Researcher: A glutamate stands out on one helix of the target, ringed by arginines and a tryptophan from a 90-residue minibinder. The target is a DUF1330 domain-containing protein from Alphaproteobacteria.

Its sequence is: MAGYVLHHYNIIDRSRIEELGPRSLPIIEKYGGELIVASPMKTLAGSTSYTNMVMYRFESFEAAVTFYNSEEMIELRKFSSQVIEGFATVVPGHSETESVVKSGYFTR

The starting binder is: SGFAEELIRKVRRALSEDNPHLIFFVMGVVKEMARSGELTYRQLRRRLRRIFRELLEESEDPDERERLRRMKRWGIRYAREQYRLLGLED

Modeller: The structures and binding outcomes here are all computational estimates, and none has been measured.

Researcher: The first round combines His21Val, Arg70Tyr and Trp74Lys. Binder His21 hydrogen-bonds to target Tyr9, Arg70 forms a salt bridge with target Glu18, and Trp74 covers target Glu18, Glu19, Pro22 and Arg23. What happens?

Modeller: Predicted affinity decreases, and no reliable pose emerges. Losing either the polar pairings or the broad ring could be responsible.

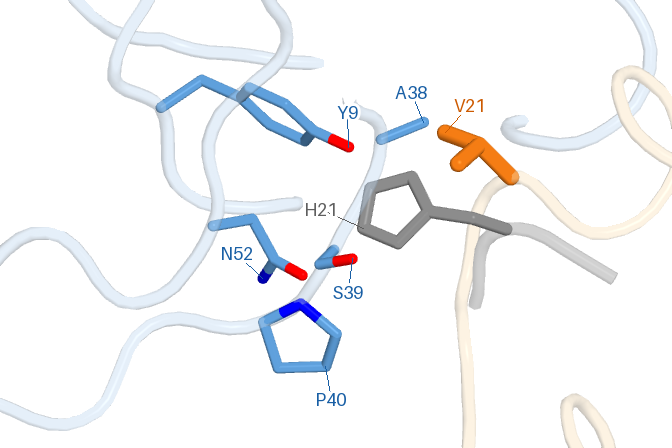
His21Val near target Tyr9 and Asn52, with the old side chain gray, the new one orange and target residues blue. In every panel, a dashed line is a polar contact in that particular model; the description keeps to bonds found in a majority of the models.

Researcher: Next come Met27Gly, Arg70Leu and Tyr78Arg. Besides the arginine's bridge, these involve methionine against target Gly21, Pro22 and Leu25, and tyrosine against Pro22 and Pro26.

Modeller: Predicted affinity falls, and the binder's placement is uncertain. The mutations remove groups suited to nonpolar proline rings, and glycine may loosen helix 2, but their effects can't be separated.

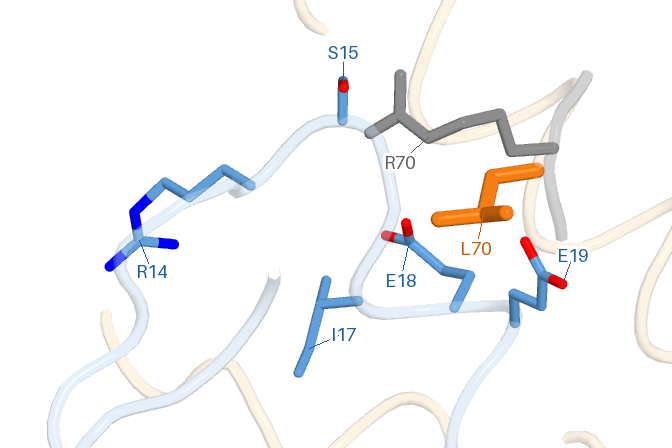
Arg70Leu near target Arg14 and Glu18, with the variant laid onto the earlier pose.

Researcher: What about Lys31Tyr, Trp74Arg and Gln82Asn? The lysine pairs with target Glu29, the glutamine grazes it, and the tryptophan lies over target Pro22.

Modeller: Expected affinity decreases, with no dependable structure to inspect. Giving up a charge pair and an aromatic surface together is a plausible cause.

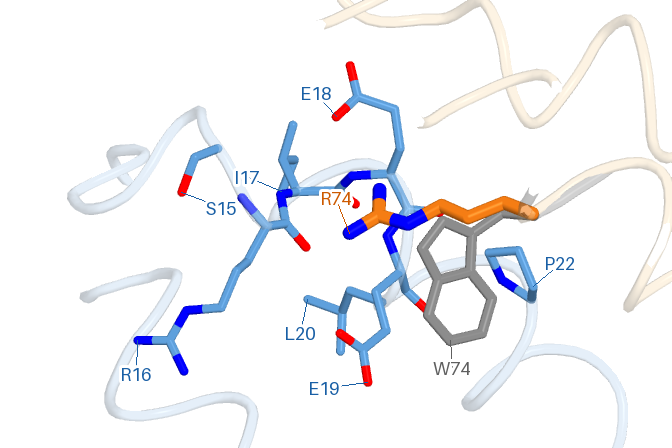
Trp74Arg near target Glu18, Glu19 and Pro22, with the variant placed on the earlier pose.

Researcher: Asn19Tyr changes a binder loop residue that only brushes target Pro40.

Modeller: This lowers predicted affinity and leaves the pose unresolved. The loop may have little room for a large ring.

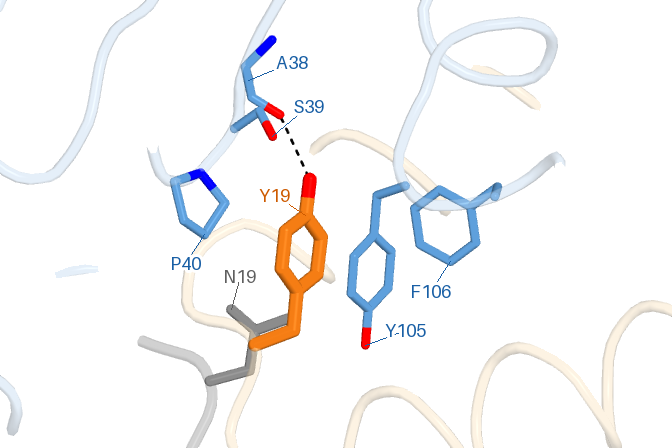
Asn19Tyr beside target Pro40, Tyr105 and Phe106.

Researcher: And Phe24Leu, in helix 2? The phenylalanine rests against target Gly21, Leu35 and Ala38.

Modeller: Predicted affinity is essentially unchanged, so the start remains the current lead. Leucine keeps target Gly21 and Leu35 but loses Ala38, suggesting that this nonpolar patch doesn't require a ring.

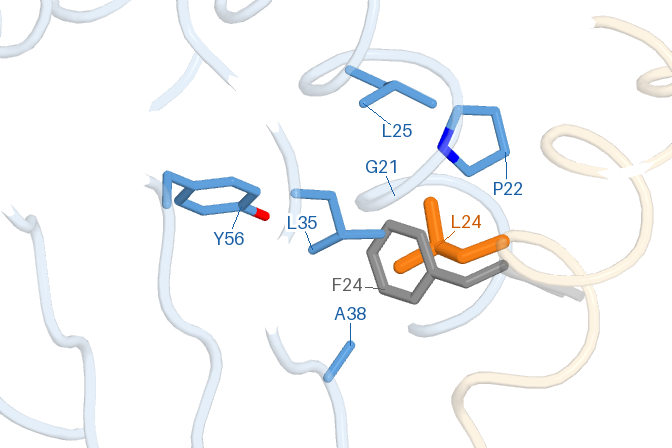
Phe24Leu among target Gly21, Leu35 and Ala38.

Researcher: Arg70Glu replaces the helix 4 arginine, which bridges to target Glu18 and hydrogen-bonds to the backbone of target Arg14 and Ser15.

Modeller: Computed affinity goes down. There is no trustworthy pose, but a negative charge near target Glu18 would probably turn attraction into repulsion.

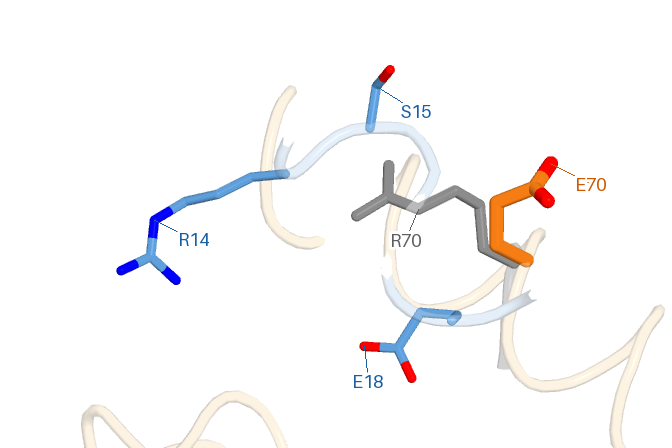
Arg70Glu near target Arg14, Ser15 and Glu18.

Researcher: Phe24Ile returns to the ring that touches target Gly21, Leu35 and Ala38. How does it fare?

Modeller: Predicted affinity increases, and this becomes the current lead. Isoleucine keeps target Gly21 and Leu35 and reaches Leu25, which the leucine variant misses. That fit may explain the gain, though binder Pro20 also picks up target Ile17, and binder Leu85 meets target Lys30.

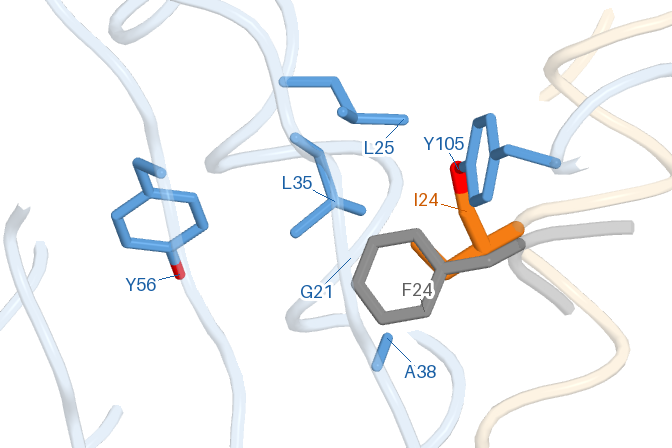
Phe24Ile among target Gly21, Leu25 and Leu35.

Researcher: Glu81Phe alters a helix 4 glutamate lying against target Pro26.

Modeller: Predicted affinity increases greatly, and the mutation joins Phe24Ile in the current lead. The ring spans target Pro26 and Glu29, while binder Leu85 leaves target Lys30. Phenylalanine probably covers the proline and the glutamate's carbon chain better, while removing a negative charge near Glu29.

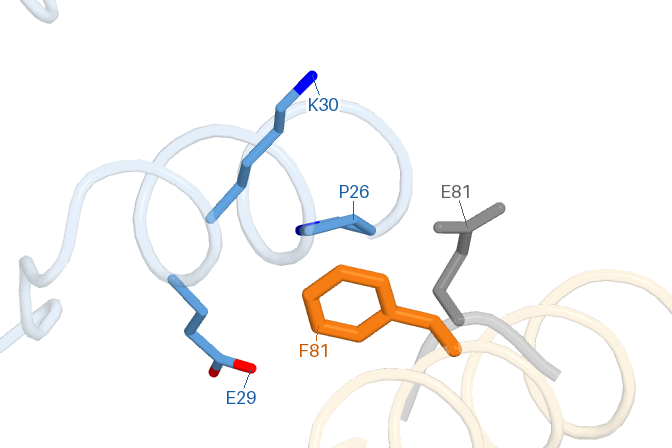
Glu81Phe beside target Pro26, Glu29 and Lys30.

Researcher: What does Met71Val do? That helix 4 methionine hardly reaches target Glu18.

Modeller: It brings a large decrease in predicted affinity. Valine contacts target Glu18, but other contacts shift, with binder Pro20 losing target Ile17 and binder Ile24 losing target Gly21. A side chain branched next to the backbone may disturb how the binder's helices sit together.

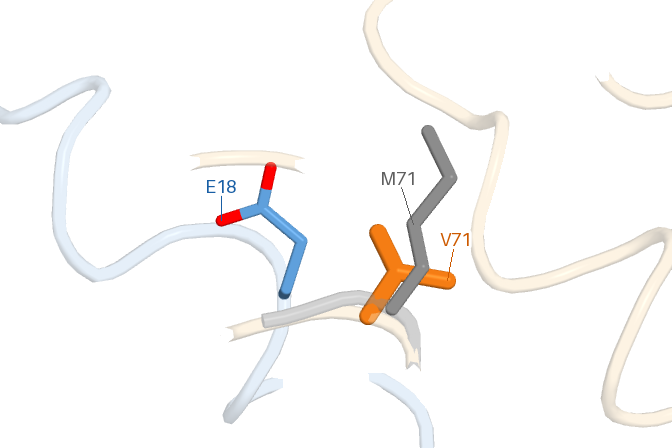
Met71Val near target Glu18, with the old binder laid onto the new pose.

Researcher: Then Asn19Ile. In the current lead, the asparagine rests on target Pro40.

Modeller: Modelled affinity drops sharply. Isoleucine makes no lasting target contact, although binder Arg70 gains a bridge to target Glu18. Asparagine may support a loop shape that isoleucine adopts poorly.

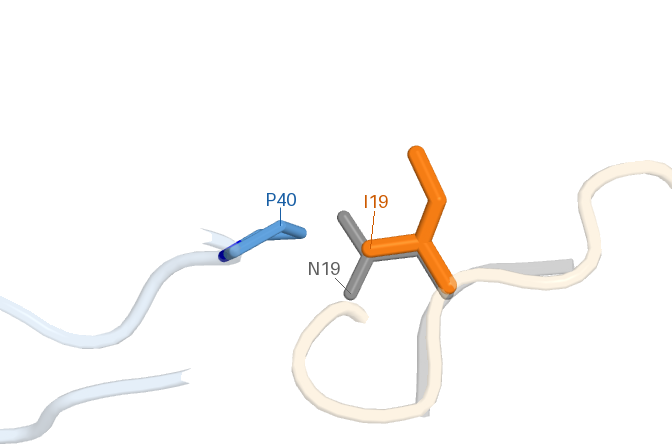
Asn19Ile beside target Pro40.

Researcher: Asp18Ala, Tyr78Pro and Gln82Ile come together. Binder Asp18 pairs with target Arg14. Binder Tyr78 and Gln82 hydrogen-bond to target Glu29, and the tyrosine also covers target Leu25 and Pro26.

Modeller: Predicted affinity decreases steeply, and the complex has no convincing arrangement. The replacements cannot make those polar bonds, and proline may kink helix 4, so there are several possible causes.

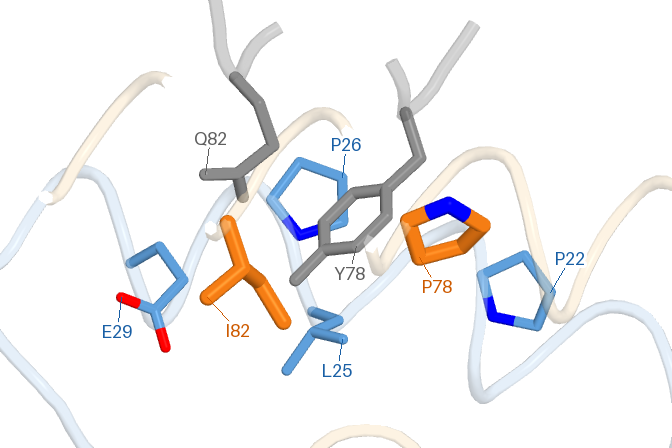
Tyr78Pro and Gln82Ile near target Leu25, Pro26 and Glu29.

Researcher: How about Gly28Ala, Met71Ile and Gln82His? The glycine has no stable target partner, the methionine skims target Glu18, and the glutamine bonds to target Glu29.

Modeller: The loss in predicted affinity is large. Ala28 and His82 make no consistent target contact, while Ile71 touches target Glu18. Binder Ile24 loses target Gly21 and Leu25. This resembles the shift with Met71Val, though the missing hydrogen bond may also matter.

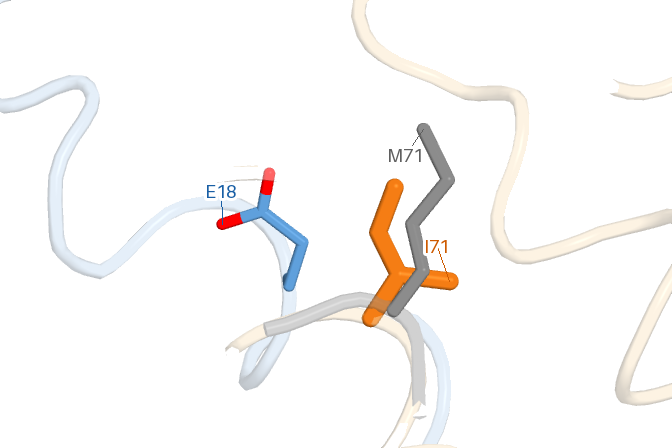
Met71Ile near target Glu18, with the old binder placed on the new pose.

Researcher: The next round has Pro20Phe, Trp74Asn and Phe81Leu. On the target, the proline touches Ile11 and Ile17, the tryptophan Glu18, Glu19 and Pro22, and the phenylalanine Pro26 and Glu29.

Modeller: Expected affinity falls a long way. Phe20 adds target Tyr9 and Asn52, but Asn74 keeps only target Pro22, and Leu81 only target Pro26. Lost aromatic coverage may outweigh the additions, or Phe20 may itself fit poorly.

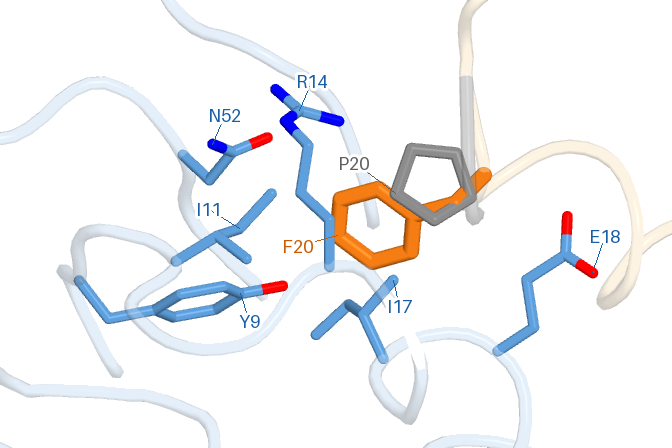
Pro20Phe among target Tyr9, Ile11, Ile17 and Asn52.

Researcher: Gln82Ala changes only the glutamine that hydrogen-bonds to target Glu29.

Modeller: Predicted affinity decreases greatly. Alanine has no steady hold on the target, and other contacts stay as they are, which points to that hydrogen bond as important.

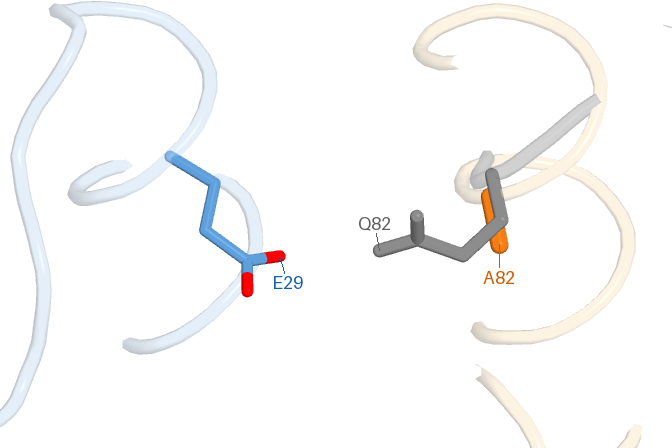
Gln82Ala beside target Glu29.

Researcher: And Asn19Val, at the loop position resting on target Pro40?

Modeller: Computed affinity is much lower. Valine loses that contact, even as binder Arg70 gains a bridge to target Glu18. With tyrosine and isoleucine also unfavorable, the loop seems to prefer asparagine's compact polar group or its backbone freedom.

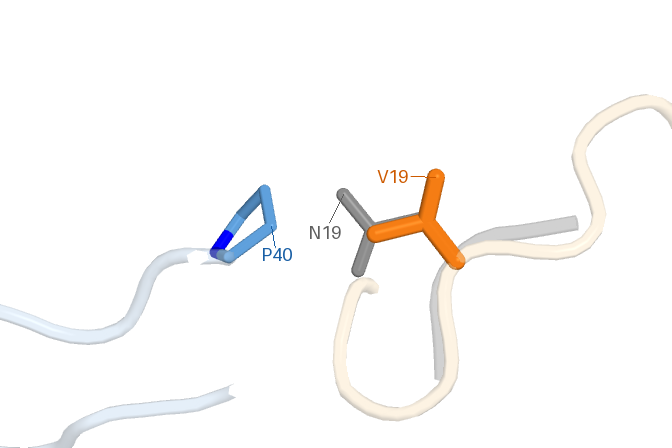
Asn19Val beside target Pro40.

Researcher: Consider Asp18Tyr, Trp74Gln and Phe81Tyr. The aspartate bridges to target Arg14, while the rings lie over target Pro22 and Pro26 and nearby glutamates.

Modeller: Predicted affinity decreases heavily, with no credible pose. Losing the bridge and the tryptophan could account for it, so this says little about Tyr81 alone.

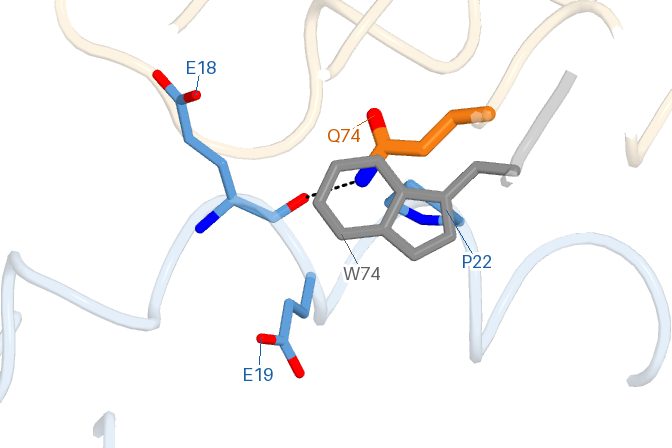
Trp74Gln near target Glu18, Glu19 and Pro22.

Researcher: Phe81Asn replaces the ring on target Pro26 and Glu29, with nothing else changed.

Modeller: Predicted affinity declines. Asparagine retains only target Pro26, and binder Leu85 now touches target Glu29. A small polar side chain apparently cannot replace the ring's broad surface.

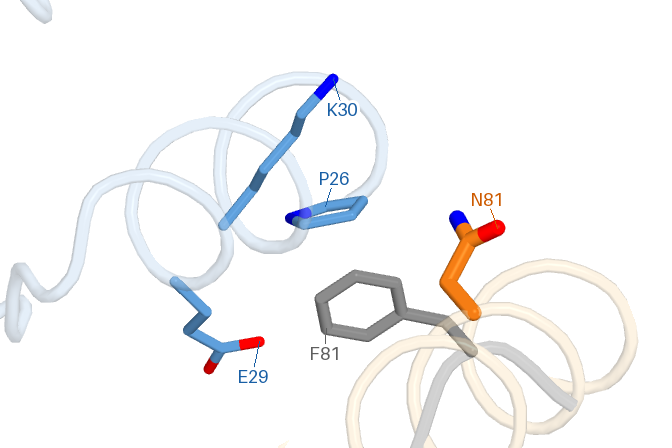
Phe81Asn near target Pro26 and Glu29.

Researcher: What of Ile24Tyr, Phe25Asp and Ser59Thr? The isoleucine touches target Gly21, Leu25 and Leu35. Binder Phe25, in helix 2, and Ser59, in a loop, have no regular target contact.

Modeller: Predicted affinity increases, and all three enter the current lead. Tyr24 keeps isoleucine's partners and adds target Ala38, while Asp25 and Thr59 still lack steady partners. Fuller coverage of the patch is a reasonable explanation, but no variant isolates the tyrosine.

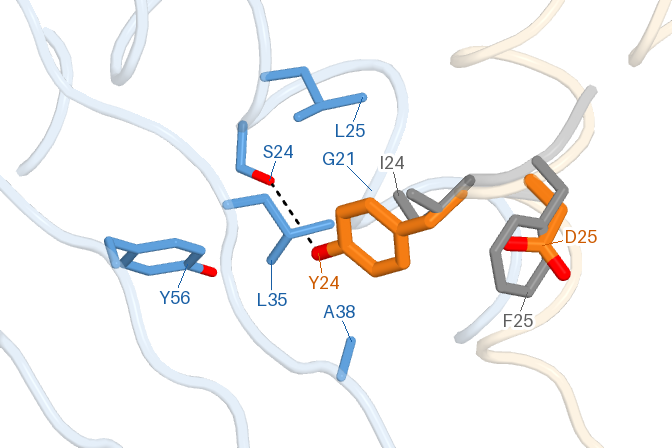
Ile24Tyr and Phe25Asp with target Gly21, Leu25, Leu35 and Ala38.

Researcher: Now Arg67Tyr, Phe81Ile and Gln82Lys. The arginine pairs with target Glu18, the phenylalanine covers target Pro26 and Glu29, and the glutamine bonds to that same Glu29.

Modeller: A large decrease in predicted affinity follows. Tyr67 touches target Glu18 without a salt bridge, and Ile81 keeps only target Pro26. Lys82 does bridge to target Glu29, but seemingly cannot offset the combined losses.

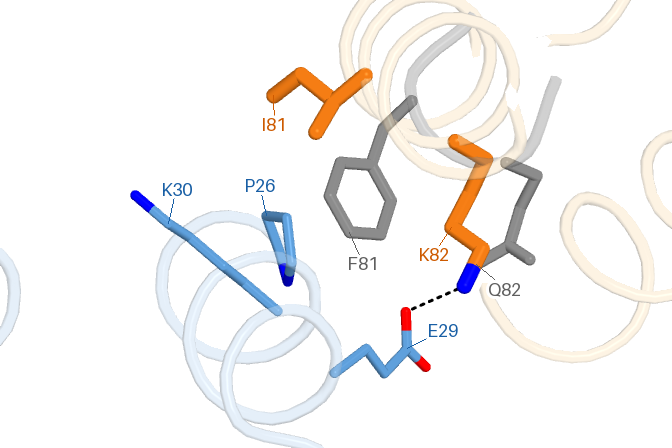
Phe81Ile and Gln82Lys near target Pro26, Glu29 and Lys30.

Researcher: Which design comes out best overall?

Modeller: The one carrying Phe24Tyr, Phe25Asp, Ser59Thr and Glu81Phe relative to the start. Its predicted affinity is far higher, and its interface is modelled with confidence.

Its sequence is: SGFAEELIRKVRRALSEDNPHLIYDVMGVVKEMARSGELTYRQLRRRLRRIFRELLEETEDPDERERLRRMKRWGIRYARFQYRLLGLED

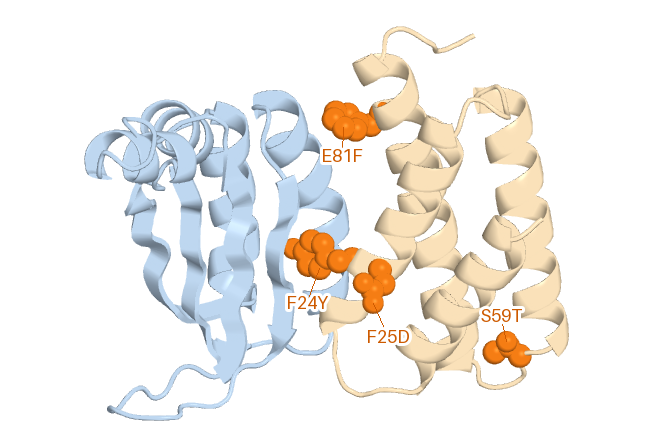
The whole final complex, with the target pale blue, the binder pale orange and side chains that differ from the start as orange spheres.

Researcher: So what does this target want from a binder?

Modeller: The predictions favor broad nonpolar coverage of target Gly21, Pro22, Leu25 and Pro26. Binder Ile23 and Met27 supply it from helix 2, and the aromatic Trp74, Tyr78 and Phe81 from helix 4, with the clearest evidence for Phe81. Binder position 24 favors a side chain reaching both target Leu25 and Leu35, either isoleucine or, alongside its companion mutations, tyrosine.

Around that core, they favor polar partners for the target's charges: Asp18 for target Arg14, Arg67 for target Glu18, and Lys31, Tyr78 and Gln82 for target Glu29. Of these, only Gln82 is tested alone. Binder Pro20 and His21 meet the target's strands at Ile11 and Tyr9.

They also favor keeping binder Asn19 and Met71, despite their light contacts. The changes to avoid in the binder are a negative charge at 70 or 81, bulky or branched nonpolar residues at 19, branching next to the backbone at 71, and combinations that strip the aromatic rings from helix 4.